A helical surface that mixes charged side chains, polar groups and small nonpolar patches poses a chemical problem. A binder must cover the greasy parts while supplying partners for the polar groups it takes away from water. Here the surface belongs to a DUF86 domain-containing protein from Pseudomonadota, and the binder is a nanobody. All structures and outcomes below are computed, and none is measured.

Target sequence: MKRAELRIPEYIAHILEAIGRIAQYTEAMDEESFLRNILVQDAVIRNIEVIGEAACNIERASPAFIADHHGTPWSTMIAMRNRVSHGYMTINFSLVWKTLQNDLPALAKPIRALRDHG

Starting nanobody: QVQLVETGGGLVQPGGSLKLSCAASGSISDFEAVGWYRQAPGKQRELVATMFSGGSTISEDSVKGRFTISRDNAKNTVYLQMNSLKPEDTAVYYCNALEVAPKIKHYWGQGTQVTVSS

Here is the predicted structure of the unmutated complex.
């Protein structure tokens, strides 16, 4: 087993915690309140970046792991990160909010299953 | 059904301390996060402190250094130690547990009143 593969459980844990952090930060919010709260926006962006980077790290560590778990939405996690990583362009926070509503819930079950079963 | 029951609220003088307890009917180790929110009259509910399953914590800036979250998995109980209490800490305090799978879902207690007054 390659040394990089030994870190995959850590990367999965990072994704789960990032999902949890976003859920805790935004629980009391609707879109209007999210668009007005710069601190929560920044915290959400950071955790979206964590989700995508951890997915990339798993792919680098073991392309076989990705292939063995093709039901996990790896491309969705990477696409989420890309929405916040365009450096010189203004981030579209309405799109970020829609990502939290539409894409984030779809990650929870598959990622929890990876932690629990391997 | 998960039930959360808060205790430990009450009336306290400025500078005083209280310890809140939240007893869960299920295993708190099954939640991705457990923690505390508060709501003062006329204000939105806000996150106070959260502990994630991996042991990391977050807390709202105004309570850092004064409030400490902890848990006892054997007793299925989450605690909030509140020190150096100020009148602005007056609120109903709610226990929260976050389930991330199969769906992202928050569970809430009924709340316990904390009043900081001379």
């Amino acid at each position: 087993m390659k040394r990089a593969e030994l870190r995959i459980p850590e990367y999965i844990a990072h994704i789960l915690e990032a999902i949890g952090r976003i859920a805790q930060y935004t629980e009391a919010m609707d879109e209007e309140s999210f668009l007005r709260n710069i601190l929560v926006q920044d915290a959400v962006i950071r955790n979206i970046e964590v989700i995508g980077e951890a997915a990339c790290n798993i792919e680098r560590a073991s392309p076989a792991f990705i292939a063995d778990h093709h039901g996990t939405p790896w491309s969705t996690m990477i696409a989420m990160r890309n929405r916040v990583s365009h450096g010189y362009m203004t981030i579209n926070f309405s799109l970020v909010w829609k990502t939290l509503q539409n894409d984030l819930p779809a990650l929870a079950k598959p990622i929890r299953a990876l932690r629990d079963h391997g | 059904q998960v039930q959360l029951v808060e205790t430990g609220g009450g009336l306290v003088q400025p500078g005083g301390s209280l310890k809140l307890s939240c007893a869960a009917s299920g295993s708190i180790s099954d939640f991705e996060a457990v923690g505390w929110y508060r709501q003062a009259p006329g204000k939105q509910r806000e996150l106070v402190a959260t502990m994630f399953s991996g042991g990391s914590t977050i807390s709202e800036d105004s309570v850092k250094g004064r409030f400490t979250i902890s848990r006892d998995n054997a007793k299925n109980t989450v605690y909030l130690q509140m020190n150096s209490l100020k009148p602005e800490d007056t609120a109903v305090y709610y226990c929260n547990a976050l389930e991330v799978a199969p769906k992202i879902k928050h569970y809430w207690g009924q709340g316990t009143q904390v009043t900081v007054s001379s």

Numbering runs sequentially along each chain, without an antibody numbering scheme. Each trial edits the template, the best design so far, and is compared with it.

## Trial 1: position 103

The edit is K to T at position 103 in CDR3, where the lysine has no steady contact with the target. Predicted binding is reduced. The threonine finds no partner either, and the binder's Y37 stops packing against target E27. The contacts offer no clear link between the edit and that loss.

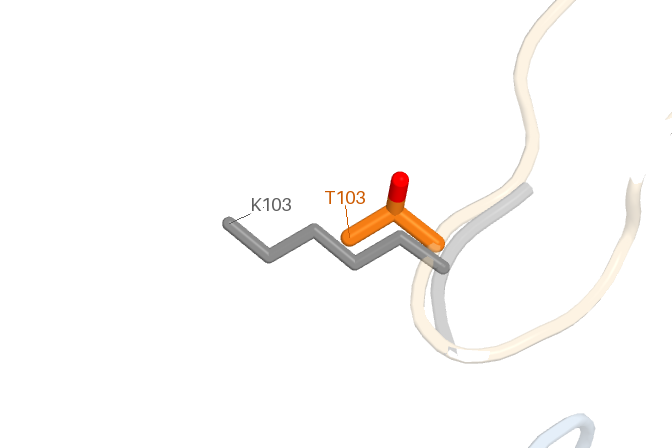
K to T at position 103, with the old side chain gray and the new one orange; target residues, blue in these close-ups, are too distant to appear here. Throughout, dashed lines are the polar contacts of just the one model drawn; the discussion ignores those that don't recur across predictions.

## Trial 2: positions 32, 53, 98 and 102

The edits are E to Q at position 32, S to R at 53, L to M at 98 and P to S at 102. Binder E32 touches target L16 and forms a salt bridge with R115, while L98 rests on target G20, A23 and Q24. The serine and proline only graze the target.

The variant comes out far behind in the prediction, with no reliable placement on the target. Losing a charge pair or reshaping a nonpolar contact could be responsible, but the edits cannot be separated.

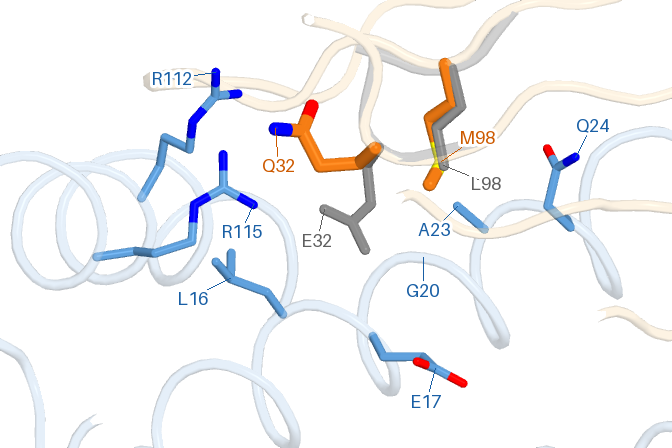
L to M at position 98 and E to Q at 32, overlaid on the template's pose near target L16, G20, A23, Q24 and R115.

## Trial 3: position 50

The edit is T to Y at position 50 in CDR2. The threonine packs against target Q24 and hydrogen-bonds to it. The modelled interaction gets much weaker.

Tyrosine keeps the packing without the hydrogen bond, and binder A33 and Y37 also lose contacts with Q24. New contacts elsewhere do not compensate. The large ring probably crowds the residues that surround this glutamine.

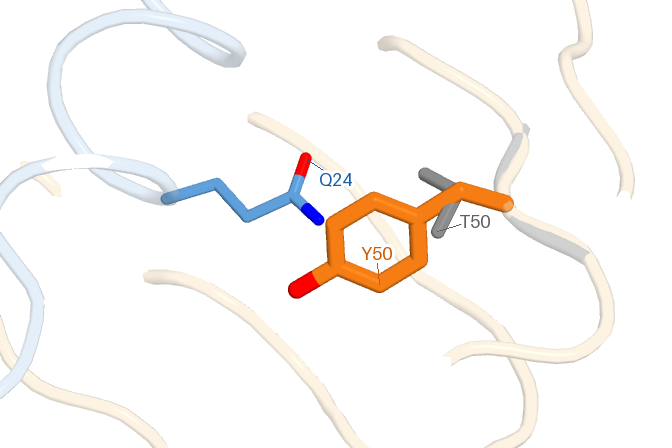
T to Y at position 50 beside target Q24, with the old binder overlaid on the new pose.

## Trial 4: positions 54 and 100

The edits are G to S at position 54 in CDR2 and V to I at 100 in CDR3. The glycine has no steady contact, and the valine only brushes target L16, I19, A108 and K109. Predicted affinity rises, and both edits enter the template.

S54 hydrogen-bonds to target E17, and I100 packs against target L16, which binder E32 no longer does. A hydroxyl suits a carboxylate, and an extra carbon extends the reach toward a leucine, so either edit may contribute.

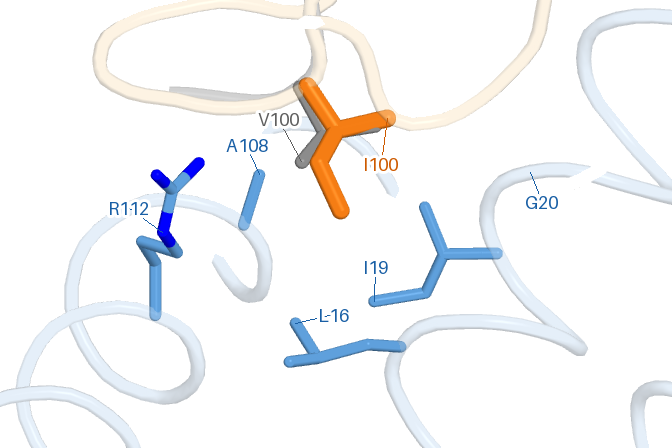
V to I at position 100 among target L16, I19, G20, A108 and R112.

## Trial 5: positions 32, 52, 54 and 100

This trial combines E to L at position 32, F to G at 52, S to T at 54 and I to M at 100. E32 now makes only glancing contact, whereas F52 covers target E17, G20, R21 and Q24. S54 bonds to target E17, and I100 touches L16.

The result is a large predicted loss, and the complex cannot be modelled with confidence. Removing the ring's broad contact is a plausible cause, though it is not tested alone.

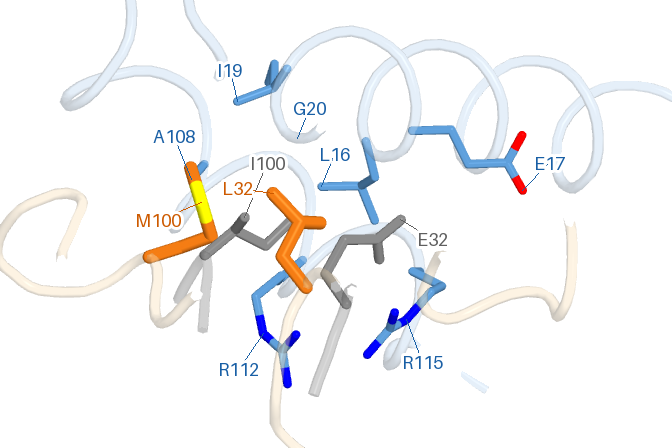
I to M at position 100 and E to L at 32, near target L16, E17, I19 and R115.

## Trial 6: positions 96 and 106

Both edits are in CDR3: N to T at position 96 and H to N at 106. The asparagine grazes target Q24. The histidine packs against Q24 and E27 and hydrogen-bonds to Q24 and the backbone of A23. This variant falls behind in the prediction.

T96 remains marginal. N106 hydrogen-bonds to Q24 and E27 but lacks the ring's packing, and binder A33 and F52 stop packing on Q24. Polar bonds alone may not replace a close fit here.

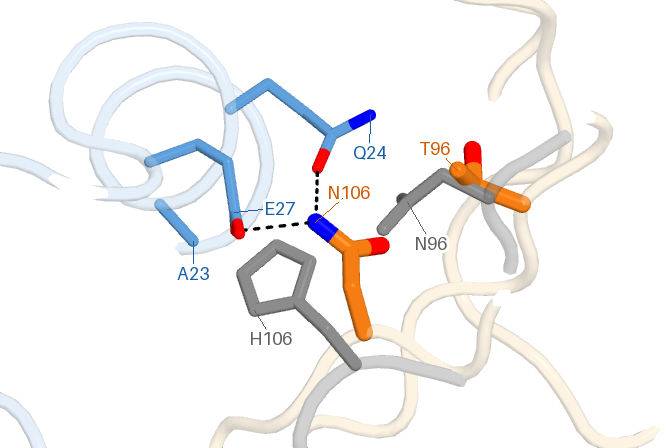
H to N at position 106 and N to T at 96, with target A23, Q24 and E27.

## Trial 7: positions 50, 54, 101 and 102

The edits are T to P at position 50, S to H at 54, A to G at 101 and P to R at 102. T50 and S54 hydrogen-bond to target Q24 and E17 respectively, A101 touches target R112, and P102 skims K109.

Predicted binding is greatly reduced, and no dependable pose emerges. Two bonding hydroxyls disappear and an arginine is introduced near a lysine, any of which might matter.

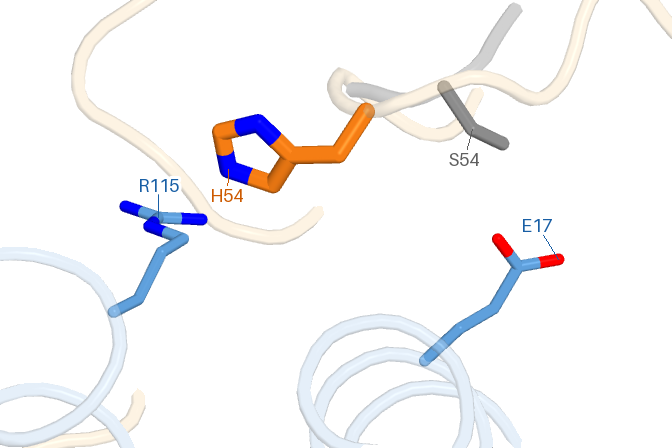
S to H at position 54, overlaid on the template's pose near target E17 and R115.

## Trial 8: position 98

The single edit is L to Q at position 98 in CDR3, where leucine lies against target G20, A23 and Q24. Predicted affinity falls sharply, leaving the binder without a credible placement.

Glycine and alanine leave a shallow, largely nonpolar patch on the target helix. Leucine can fill it, whereas a glutamine amide would probably give up water without finding good partners.

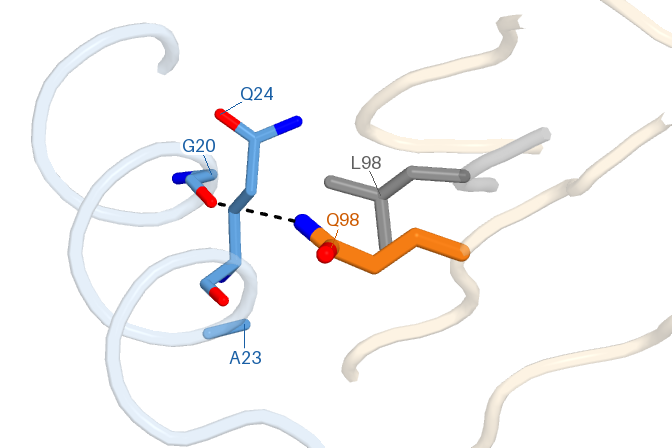
L to Q at position 98, facing target G20, A23 and Q24.

## Trial 9: positions 52 and 54

In CDR2, the edits are F to E at position 52 and S to H at 54. The ring spans target E17 to Q24, and the serine bonds to E17. The modelled interaction becomes far weaker, with no trustworthy pose. Glutamate may be repelled by E17 and offers less surface for packing, but the histidine could share the blame.

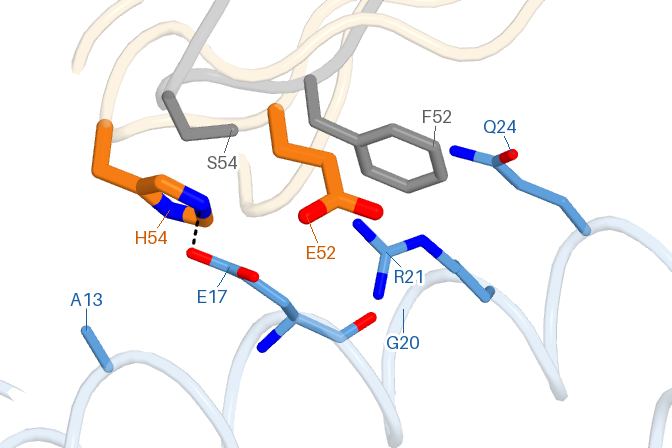
F to E at position 52 and S to H at 54, near target E17, G20, R21 and Q24.

## Trial 10: positions 57, 99, 102 and 103

The edits are T to I at position 57, E to D at 99, P to D at 102 and K to T at 103. Among the old residues only the proline reaches the target, lightly touching K109. The variant comes out ahead in the prediction and becomes the template.

D102 forms a salt bridge with target K109, T103 brushes P105 and A108, and I57 and D99 make no steady contact. Binder N96 gains a hydrogen bond to target Q24, while binder R45 loses its salt bridge with E27. The new charge pair is the likeliest contributor, though it is not isolated. The edit at 103 was a predicted loss alone in trial 1, so it is either helped by its new context or outweighed.

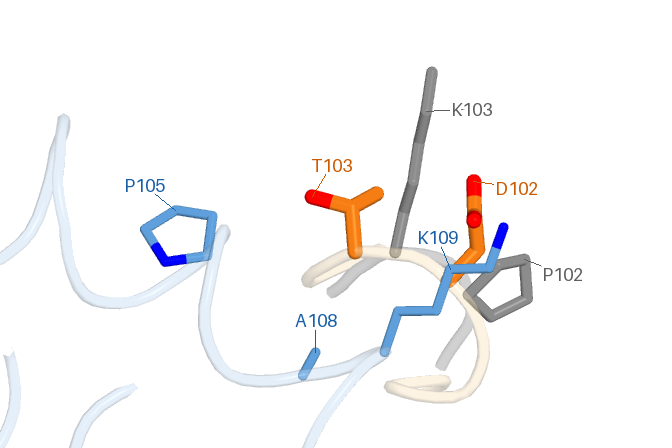
P to D at position 102 and K to T at 103, with target P105, A108 and K109.

## Trial 11: positions 52 and 98

The edits are F to M at position 52 and L to S at 98. Both old side chains pack on target G20 and Q24. A large predicted loss follows, and the binder's position is uncertain. Two nonpolar contacts change at once, so this trial cannot apportion the cost.

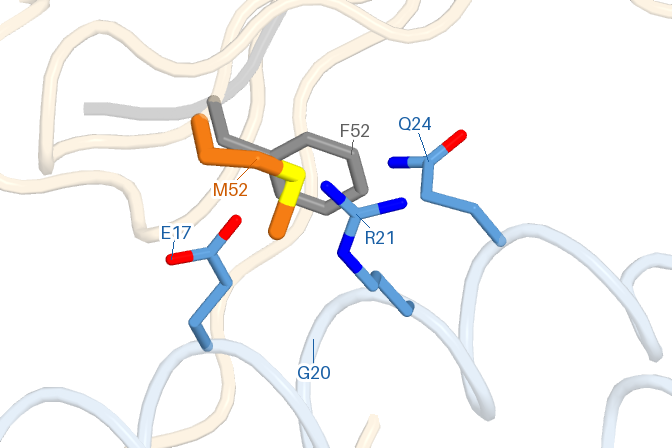
F to M at position 52 beside target E17, G20, R21 and Q24.

## Trial 12: position 98

Now L to S at position 98 is made alone, replacing the side chain that covers target G20, A23 and Q24. Predicted binding is again much reduced, with no reliable pose.

This edit is therefore enough to account for trial 11, which says little about methionine at 52. Serine and glutamine differ in size but are both polar, suggesting that this patch needs nonpolar bulk.

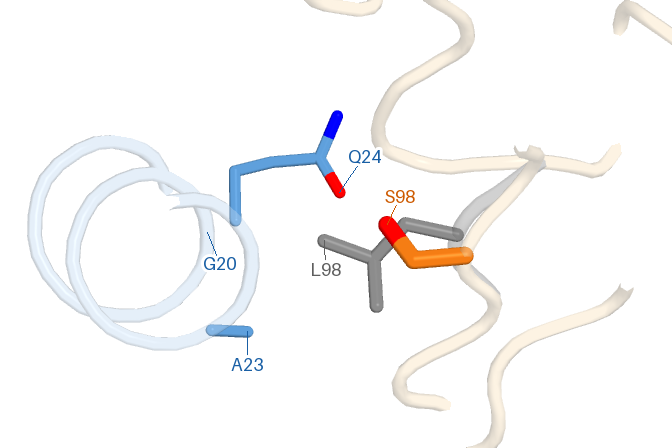
L to S at position 98 opposite target G20, A23 and Q24.

## Trial 13: positions 52 and 106

The edits are F to R at position 52 and H to N at 106. F52 lies across target E17, G20, R21 and Q24, while H106 now packs on A23 and E27 and bonds to Q24 and E27.

Predicted affinity falls steeply, and the complex has no convincing model. Arginine could pair with E17 but would also approach the like charge of R21. The edit at 106 may add to the cost.

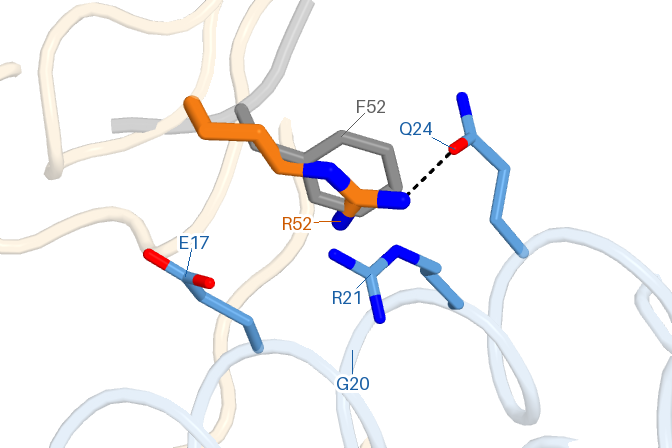
F to R at position 52 near target E17, G20, R21 and Q24.

## Trial 14: positions 52 and 100

This trial pairs F to H at position 52, over target G20 and its neighbours, with I to Q at 100, against target L16. It finishes far behind in the prediction, without a well-defined pose. Both edits put polar groups where hydrocarbon was packed, which probably makes burial more costly.

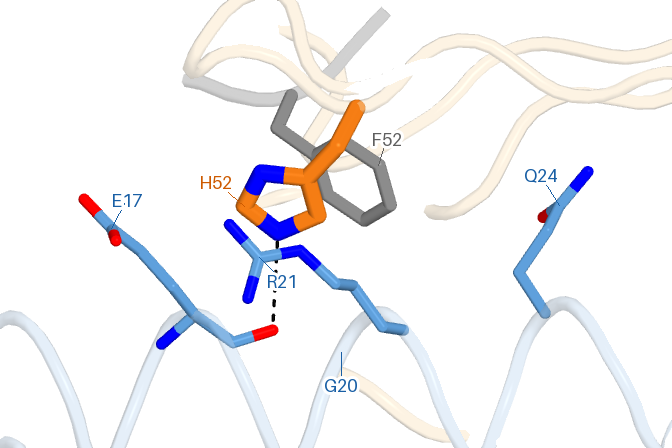
F to H at position 52 with target E17, G20, R21 and Q24.

## Trial 15: positions 50, 54, 56 and 58

The edits are T to V at position 50, S to N at 54, S to L at 56 and I to P at 58, all in CDR2. T50 bonds to target Q24, both serines bond to E17, and I58 packs on R21 and Y25. The modelled interaction weakens greatly.

N54 still bonds to E17, but V50 only packs on Q24, and L56 and P58 make scant contact. Valine resembles threonine without the hydroxyl, so together with trial 3 this hints that the bond to Q24 matters.

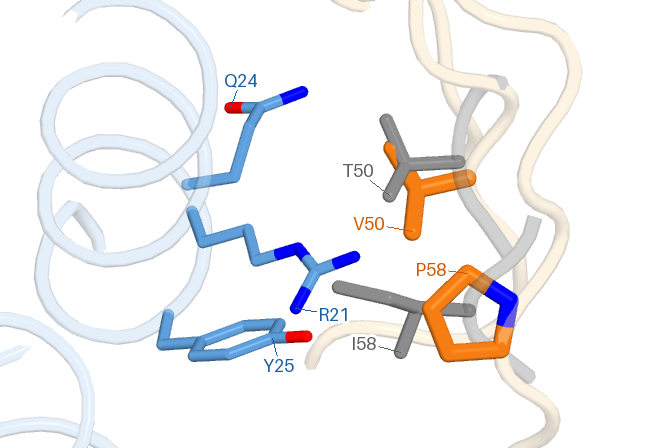
T to V at position 50 and I to P at 58, with target R21, Q24 and Y25.

## Trial 16: positions 52 and 103

The edits are F to Q at position 52 and T to Y at 103. The ring covers target E17, G20, R21 and Q24, and the threonine brushes P105 and A108. The predicted loss is large.

Q52 trades that packing for a hydrogen bond to target Q24, and Y103 has no steady contact. Binder S54 and N96 lose their hydrogen bonds too. An amide seems a poor substitute for the ring, although the tyrosine's share is unknown.

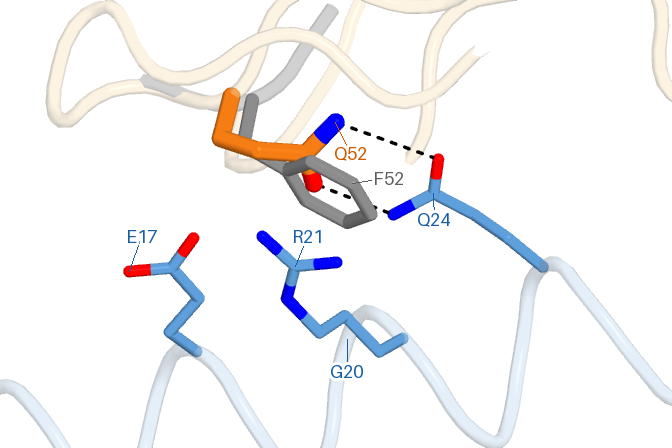
Target E17, G20, R21 and Q24 around the edit of F to Q at position 52.

## Trial 17: position 34

The edit is V to M at position 34 in CDR1, where the valine has no steady target contact. Predicted binding is improved, and the edit joins the template.

Methionine makes no steady contact either, but binder D30 gains a salt bridge with target R112. Altered packing inside the nanobody may reposition CDR1, though the contacts do not establish this.

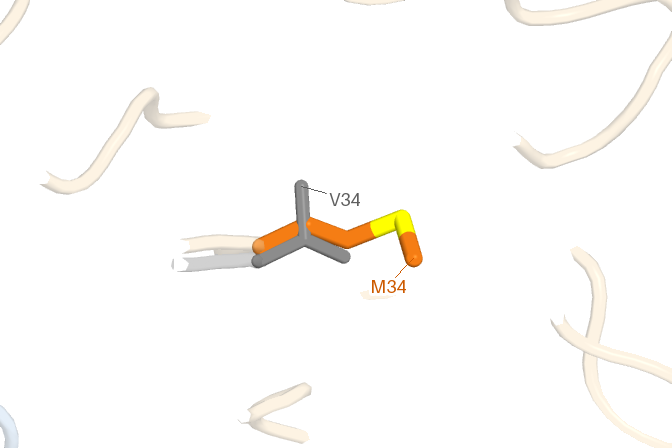
V to M at position 34, with no target residue near enough to draw.

## Trial 18: positions 52 and 58

The edits are F to L at position 52 and I to V at 58. F52 covers target E17, G20, R21 and Q24, and I58 touches R21 and Y25. Predicted affinity drops markedly.

V58 keeps both partners, while L52 keeps all but Q24. Binder N96 loses its bond to Q24 and I100 its packing on L16, although E32 regains its salt bridge with target R115. The smaller side chains probably fit less snugly, so nonpolar character alone seems insufficient.

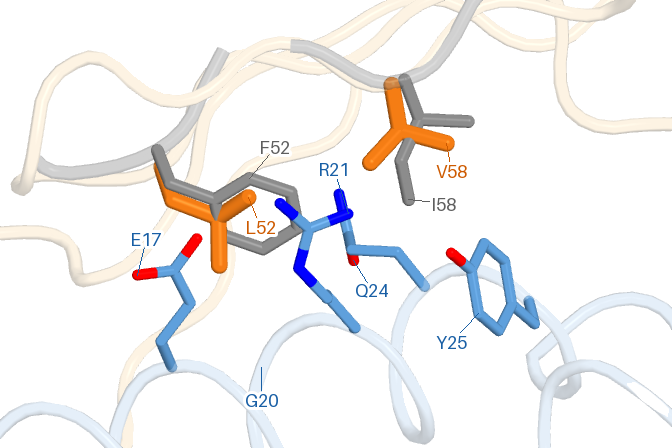
F to L at position 52 and I to V at 58, with target E17, G20, R21, Q24 and Y25.

## Trial 19: positions 30, 56, 101 and 102

The edits are D to S at position 30, S to K at 56, A to L at 101 and D to Q at 102. The aspartates pair with target R112 and K109 respectively, S56 bonds to E17 and R21, and A101 grazes K109 and R112. The modelled interaction gets much weaker.

K56 forms a salt bridge with E17, but binder F52 stops packing there. S30 and L101 make only light contact, and Q102 merely packs on K109. Removing both acids from this basic patch is a likely cost, though no edit is isolated.

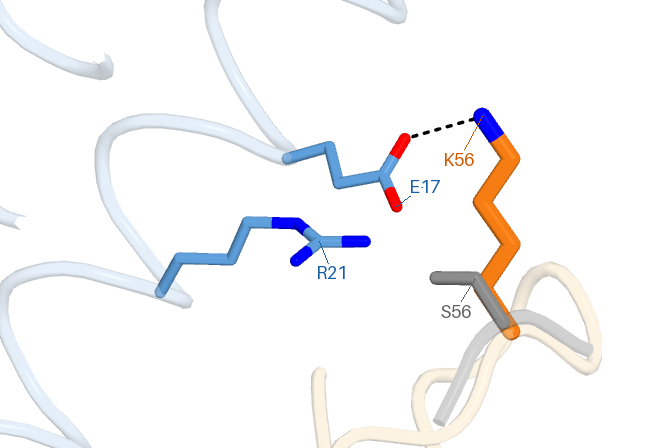
S to K at position 56 beside target E17 and R21.

## What this target wants

The best design is the template from trial 17, which comes out far ahead of the start in the prediction and has a confidently modelled interface. It carries M34, S54, I57, D99, I100, D102 and T103.

Final nanobody: QVQLVETGGGLVQPGGSLKLSCAASGSISDFEAMGWYRQAPGKQRELVATMFSSGSIISEDSVKGRFTISRDNAKNTVYLQMNSLKPEDTAVYYCNALDIADTIKHYWGQGTQVTVSS

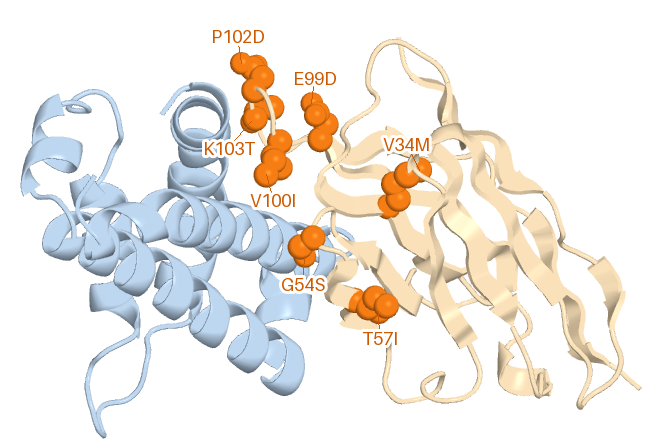
The final complex, with the target pale blue, the binder pale orange and the side chains that differ from the start as orange spheres.

The predictions favor nonpolar cover for the helix around target G20 and A23, supplied by binder L98 and F52. Single edits support leucine at 98. Every variant lacking F52 falls far behind in the prediction, but each also carries other edits. Binder I58, I100 and I104 extend the packing to target Y25, L16 and L104 respectively.

They also favor compact hydrogen-bonding partners. Target Q24 is held by binder T50, N96 and H106, with Y37 bonding to its backbone. H106 and W108 engage target E27, and S54 and S56 serve target E17. Acids at binder positions 30 and 102 complement target R112 and K109, and methionine at 34 appears to help indirectly.

The predictions argue against a polar side chain at 98 and a bulky one at 50. With less certainty, they also argue against replacing the rings at 52 and 106 or neutralizing the acids that face the target's basic patch.